Mutating a minibinder against a bacterial hemerythrin-like protein

The target is a bacterial hemerythrin-like domain-containing protein.

Target sequence: MDIIKWRETYETGVQTMDTQHKRLIHLINQMYTILRDKQSLEAVGNVLAEMTEYAERHFHDEEELLRSYEYPDISEQQASHLGYWQKIEALSDKRKADELAAAQDIYAFLRRWWIEHITNEDKRYGPFLKDKGLT

Starting binder sequence: QQDERMARMFAIMRRFFRFIIRILEAAVESSESGSESEEERERRRRLLERFRKRFRYFRRIYRRRRQ

A model of the two together, with the target as the first chain:
């Protein structure tokens, strides 16, 4: 795999969300580089902590935005976000004796999940918010 | 209903932060050379305490958002 390059197809048209998504992609790319270059476990722990903190903040902001515009499928969005946490926990527990292998599994999940979340969630809420007048 | 979802999310995040702390503990253990300086060991202790502080920070955020 390689770093994720930002694509126009990732843009929701909601500037605050696009900015936050770019930061999340940046963090995923940092994690890729750390794992590819076999950097320290300290570096792995640092990027995982930052990713986790930022993801929680992003989900909170996104859900508040959707709630404020009365997005009809907000419960599906919230379920998706809870599923994210459930999956990263399961991956961390699956390889209890090998923290680096667990981190590699988590990276592979994060890369796939965030690209699909950004791309597919736009299909569900981006047009709705634009129709409600959000720019 | 939102309180229950928030509580489940926090419990999951709490367990995931313990995994991150375990990664850092493994980093300390992998430096098993008997020649490691006291300064190097102290640096790693401070790093581990920093991650524990991040967990306490998340706990405070969770409590505020339950308001």
């Amino acid at each position: 795999m390689d770093i994720i390059k930002w694509r126009e197809t990732y843009e929701t048209g909601v500037q605050t969300m696009d900015t936050q998504h770019k930061r999340l992609i940046h963090l995923i790319n940092q994690m890729y580089t750390i794992l590819r270059d076999k950097q320290s476990l300290e570096a792995v722990g640092n990027v995982l902590a930052e990713m986790t903190e930022y993801a929680e903040r992003h989900f909170h902001d996104e859900e508040e935005l959707l709630r404020s515009y009365e997005y009809p499928d907000i419960s599906e969005q919230q379920a998706s976000h809870l599923g994210y946490w459930q999956k990263i926990e399961a991956l961390s527990d699956k390889r209890k004796a090998d923290e680096l292998a667990a981190a590699q599994d988590i990276y592979a999940f994060l890369r796939r999940w965030w690209i699909e979340h950004i791309t597919n969630e736009d299909k569900r809420y981006g047009p709705f918010l634009k129709d409600k007048g959000l720019t | 209903q939102q309180d229950e979802r928030m509580a489940r999310m926090f419990a999951i995040m709490r367990r995931f932060f313990r995994f991150i702390i375990r990664i850092l503990e493994a980093a300390v253990e992998s430096s098993e050379s008997g020649s490691e300086s006291e300064e190097e060991r102290e640096r790693r202790r401070r790093l581990l305490e920093r991650f524990r502080k991040r967990f306490r920070y998340f706990r405070r955020i969770y409590r505020r958002r339950r308001q």

Every structure and outcome below comes from a model's prediction rather than from an experiment.

1. The binder receives R5→M and I20→L, both in helix 1. R5 forms a salt bridge with target E63 and touches Q78, while I20 rests on target G45, L48 and A49. With these mutations, binding would probably be severely compromised. No reliable complex emerges. The lost charge pair or the shifted branch point at position 20 could be responsible.

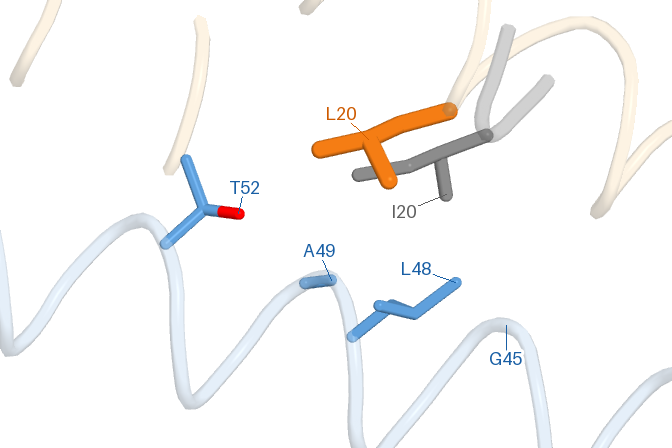
I20→L beside target G45, L48, A49 and T52, with the old side chain gray, the new one orange and target residues blue. Here and below, any dashes link polar atoms that lie close in one sampled model; some don't hold up in repeat predictions, and the text doesn't count them.

2. This candidate combines Q2→L, I12→R, M13→K and F19→G. Q2 grazes target Q78, I12 and M13 lie against target W85, and F19 covers target S92, E99, A102 and I106. The set may make the binder far less potent. Its placement becomes uncertain, plausibly because charges replace nonpolar packing and glycine both removes a ring and weakens the helix.

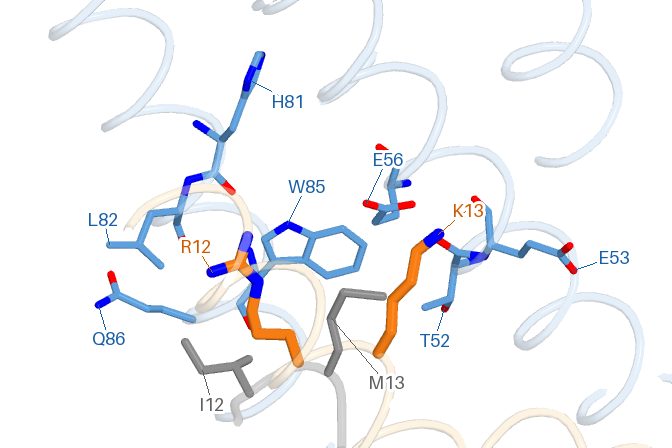
I12→R and M13→K, overlaid on the earlier pose near target E56, L82, W85 and Q86.

3. Next come A26→K and E40→R. A26 only brushes target L41 and E99, and E40, in helix 2, has no lasting partner. The pair is classed as affinity-enhancing in the prediction and becomes the best design so far. K26 forms a salt bridge with target E99 and a hydrogen bond to the A97 backbone, while R40 stays free. Added positive charge likely suits this acidic surface, though neither mutation is tested alone.

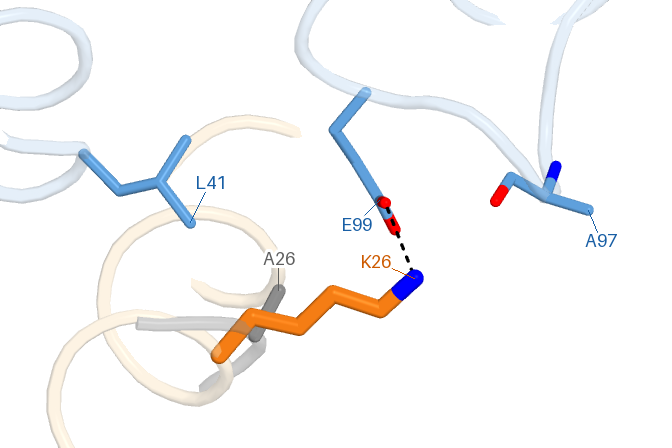
A26→K with target L41, A97 and E99.

4. The mutations are R8→I, A27→Y, R54→L and F58→S. R8 skims target L82, A27 sits against target L41 and E42, R54 pairs with target E53, and F58 leans on target E53 and E56. The computed consequence is a large loss in complex formation. No dependable pose is found. Tyrosine may crowd the site, and helix 2 gives up both a charge and a ring.

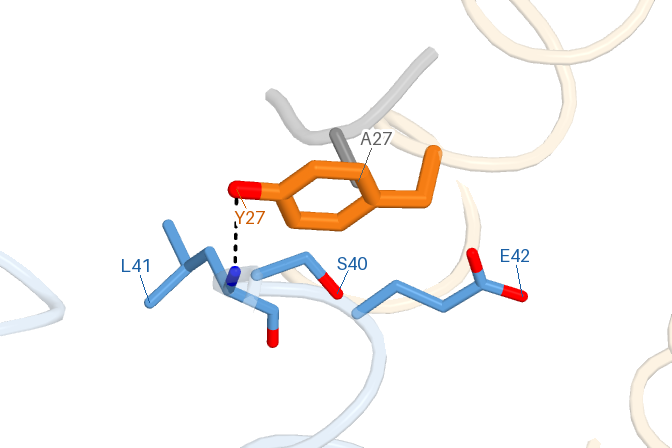
A27→Y with target S40, L41 and E42.

5. Helix 2 takes R54→H and R65→A. R54 forms a salt bridge with target E53, and R65 forms one with target E56 while hydrogen bonding to H60. These mutations would probably leave binding about the same, and they are not kept. A65 loses contact, but H54 hydrogen bonds to target E56 and binder R50 takes over pairing with E53, which may compensate.

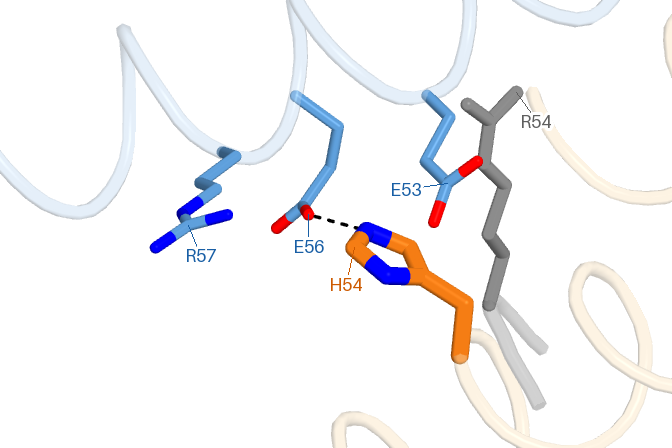
R54→H near target E53, E56 and R57, with the old binder overlaid on the new pose.

6. The single mutation I23→E replaces a side chain lying against target L41 and E99. It may leave the binder much less potent than the best design so far. The model cannot settle on a complex. Glutamate probably offers poor packing to the leucine and is repelled by E99.

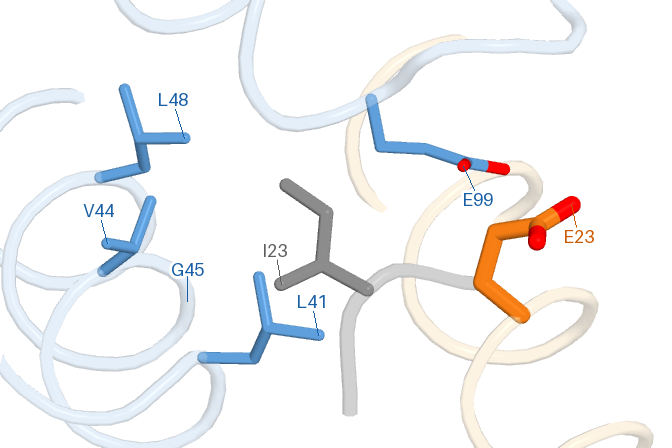
I23→E, overlaid on the earlier pose near target L41, L48 and E99.

7. Here I20→M accompanies R65→M. I20 contacts target G45, L48 and A49, and R65 engages target E56 and H60. The prediction classes this candidate as strongly affinity-reducing. It has no trustworthy pose. Since R65 could be replaced in candidate 5, suspicion falls on the longer, more flexible methionine at position 20.

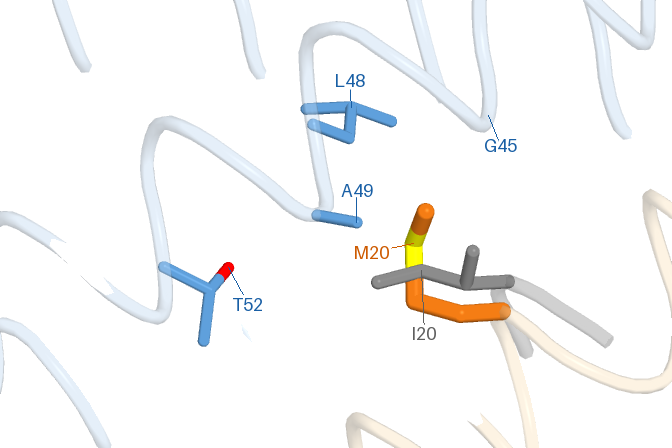
I20→M with target G45, L48, A49 and T52.

8. This candidate carries R5→Y and F17→H. R5 pairs with target E63 and touches Q78, and F17 rests on target T52. The model shows essentially no difference in complex formation, so the best design so far stands. Y5 hydrogen bonds to target E63 and lies against Q78 and L82, while H17 hardly reaches T52. Small gains and losses may cancel.

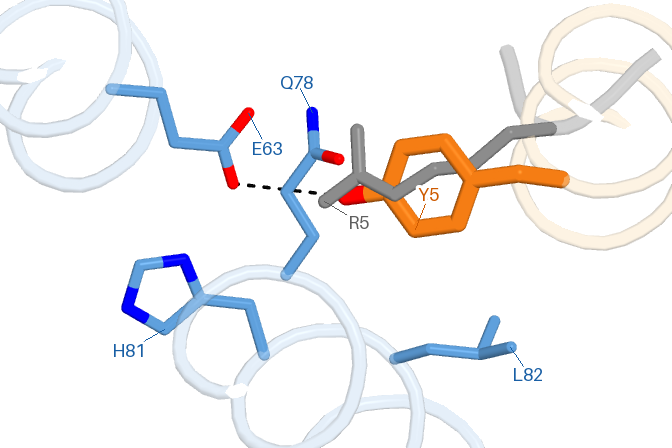
R5→Y with target E63, Q78, H81 and L82.

9. I20→M is now paired with R65→F, again altering the contacts with target G45, L48 and A49 and with target E56 and H60. Binding would probably be badly impaired. The binder finds no convincing position. Sharing methionine with candidate 7 strengthens the case against it, although both candidates also lose R65.

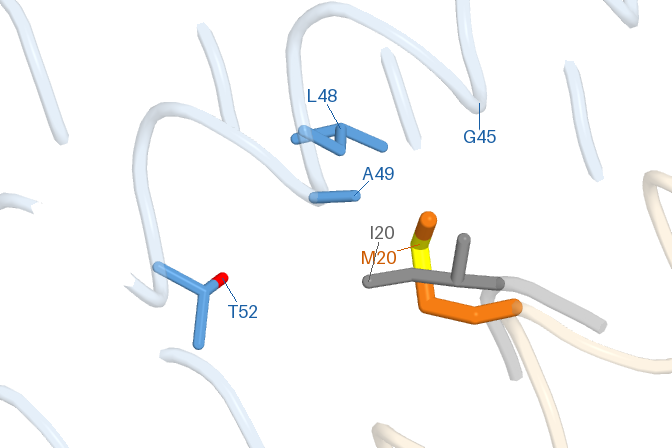
I20→M against target G45, L48, A49 and T52.

10. I20→L is made alone, at the contact with target G45, L48 and A49. It may render the binder less potent, and it is set aside. L20 still meets target L48 and A49 but leaves G45. Leucine branches farther from the backbone than isoleucine, which seems to fit less closely in this version of the binder.

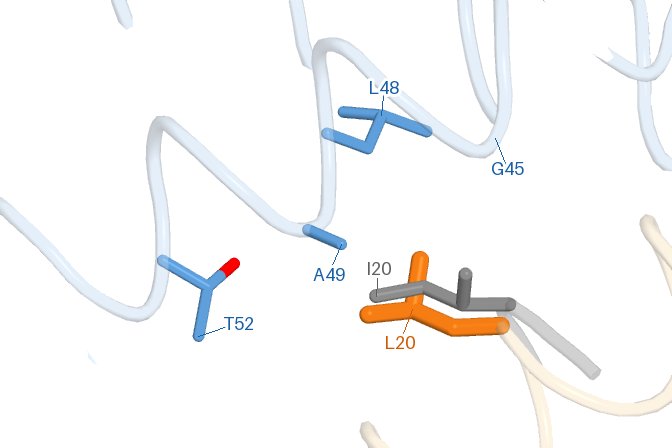
I20→L with target G45, L48, A49 and T52.

11. F19→A shortens the side chain that spans target S92, E99, A102 and I106. The computed classification is sharply affinity-reducing. No credible complex forms in the model. Alanine favors helices, so the likely cause is the missing ring, which may also have contributed in candidate 2.

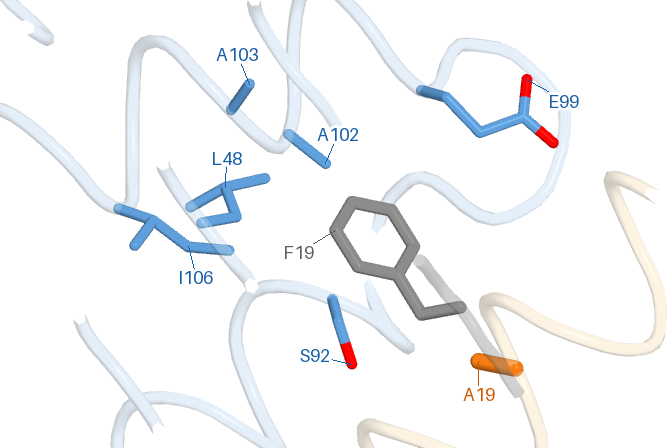
F19→A, overlaid on the earlier pose near target L48, S92, A102 and I106.

12. The mutations are I12→E, M13→Q, F51→M and Y57→L. I12 touches target W85, Q86 and E89, M13 touches target E56 and W85, F51 touches target A49, and Y57 has no regular partner. The predicted effect on complex formation is a loss. The pose is unreliable. As in candidate 2, polar side chains beside W85 are a plausible but unisolated cause.

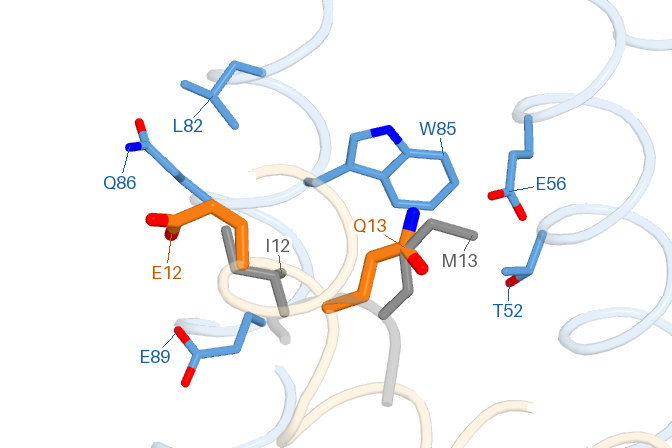
I12→E and M13→Q near target E56, W85, Q86 and E89.

13. F19→W enlarges the ring lying on target S92, E99, A102 and I106. Binding would probably be improved, and this becomes the best design so far. W19 keeps those contacts and also reaches target L48, while binder R40 now pairs with target E42. With the alanine result, this suggests a roomy site that rewards a large aromatic side chain.

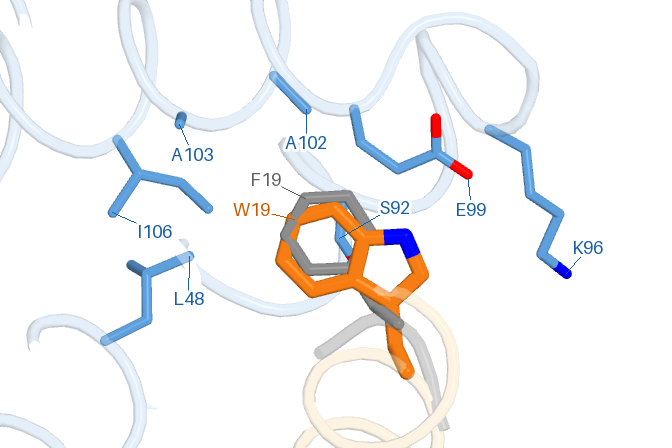
F19→W with target L48, S92, E99, A102 and I106.

14. This candidate brings I20→L, I23→L, A27→V and R44→Q. I20 meets target G45, L48 and A49, I23 meets target L41 and E99, A27 meets target L41 and E42, and R44 has no stable contact. Together they may make the binder more potent, and all are carried forward. L23 and V27 keep the same partners, L20 again leaves G45, and Q44 hydrogen bonds to target E42 and N46. I20→L was unfavorable alone, so its new neighbors, including W19, may accommodate it, or other gains may outweigh its cost.

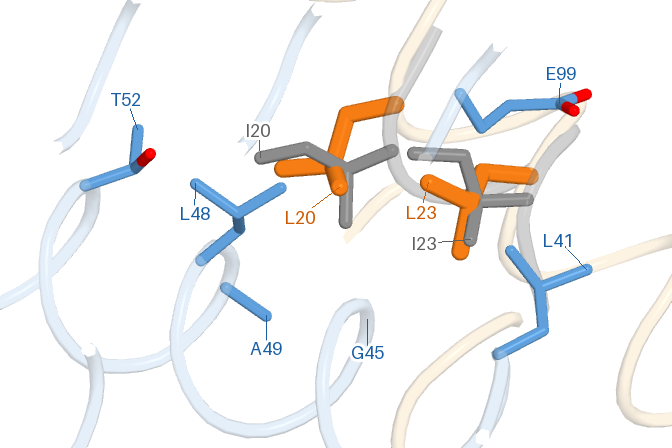
I20→L and I23→L with target L41, G45, L48, A49 and E99.

15. The reversal L20→I comes with L47→Y. L20 contacts target L48 and A49, and L47 contacts target N46 and A49. The model classes the pair as affinity-reducing, and it is dropped. I20 shifts onto target A49 and T52, and Y47 hydrogen bonds to the target backbone at N46 and E50. Farther off, binder R5 loses its salt bridge with target E63. The binder may have shifted, but the contacts do not reveal which mutation is responsible.

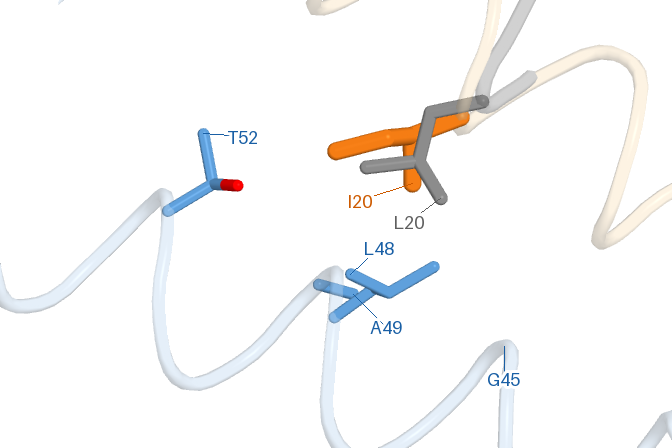
L20→I with target G45, L48, A49 and T52.

16. The mutations are R14→G, L23→Q, L24→F and R50→L. R14 makes a backbone hydrogen bond with target E89, L23 lies on target L41 and E99, L24 lies on target G45, and R50 pairs with target E53. The expected result is a heavy loss in complex formation. The binder cannot be placed with confidence. A polar residue at position 23 echoes candidate 6, though the glycine, added bulk or lost charges could also matter.

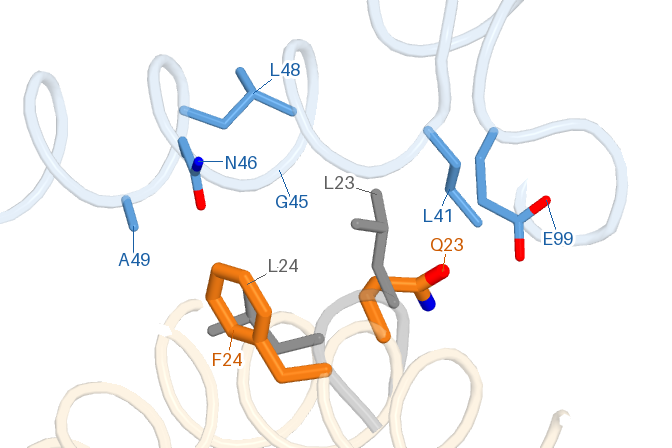
L23→Q and L24→F, overlaid on the earlier pose near target L41, G45, L48 and E99.

17. L20→W puts a large ring where leucine meets target L48 and A49. Binding would probably be greatly weakened. No well-defined complex results. Position 20 appears to sit too close to the target helix to hold the tryptophan that suits position 19.

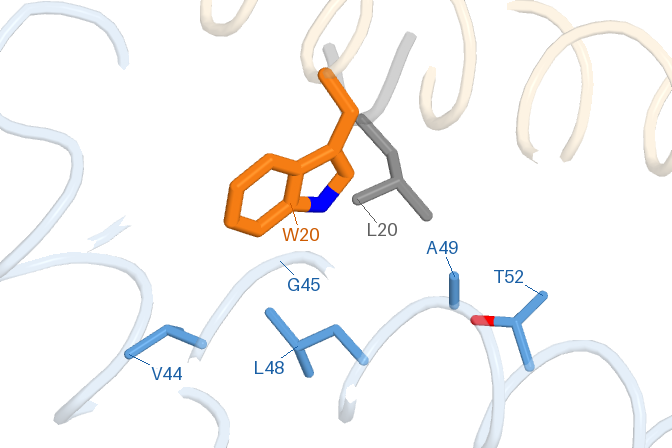
L20→W with target V44, G45, L48, A49 and T52.

The best design overall is candidate 14, which carries F19→W, I20→L, I23→L, A26→K, A27→V, E40→R and R44→Q. It has a confidently modelled interface and is predicted to bind far better than the starting binder.

Final binder sequence: QQDERMARMFAIMRRFFRWLIRLLEKVVESSESGSESEERRERQRRLLERFRKRFRYFRRIYRRRRQ

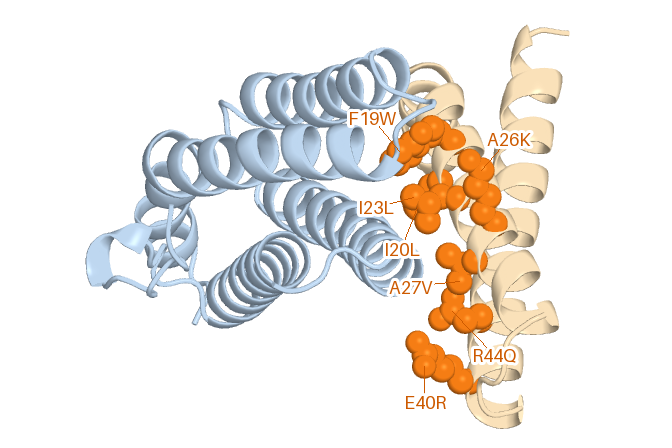
The final complex, with the target pale blue, the binder pale orange and the side chains that differ from the start as orange spheres.

The predictions favor a nonpolar face on binder helix 1. Position 19 prefers a large aromatic residue, with tryptophan the best of those tried, reaching target L48, S92 and A102. Position 20 suits isoleucine or leucine, depending on context, and position 23 needs a similar side chain against target L41. Binder I12 and M13 cover target W85, and F16, never mutated, lies against target T52 and I88.

Around this core, the predictions favor basic and polar partners for the target's acidic surface: binder K26 for E99, R40 and Q44 for E42, and R50 for E53, although none is tested alone. Positions 5, 17, 54 and 65 tolerate some substitutions. The modelled results argue against shrinking position 19, placing tryptophan or probably methionine at 20, and adding a negative charge at 23. Less directly, they also discourage polar side chains at 12 and 13.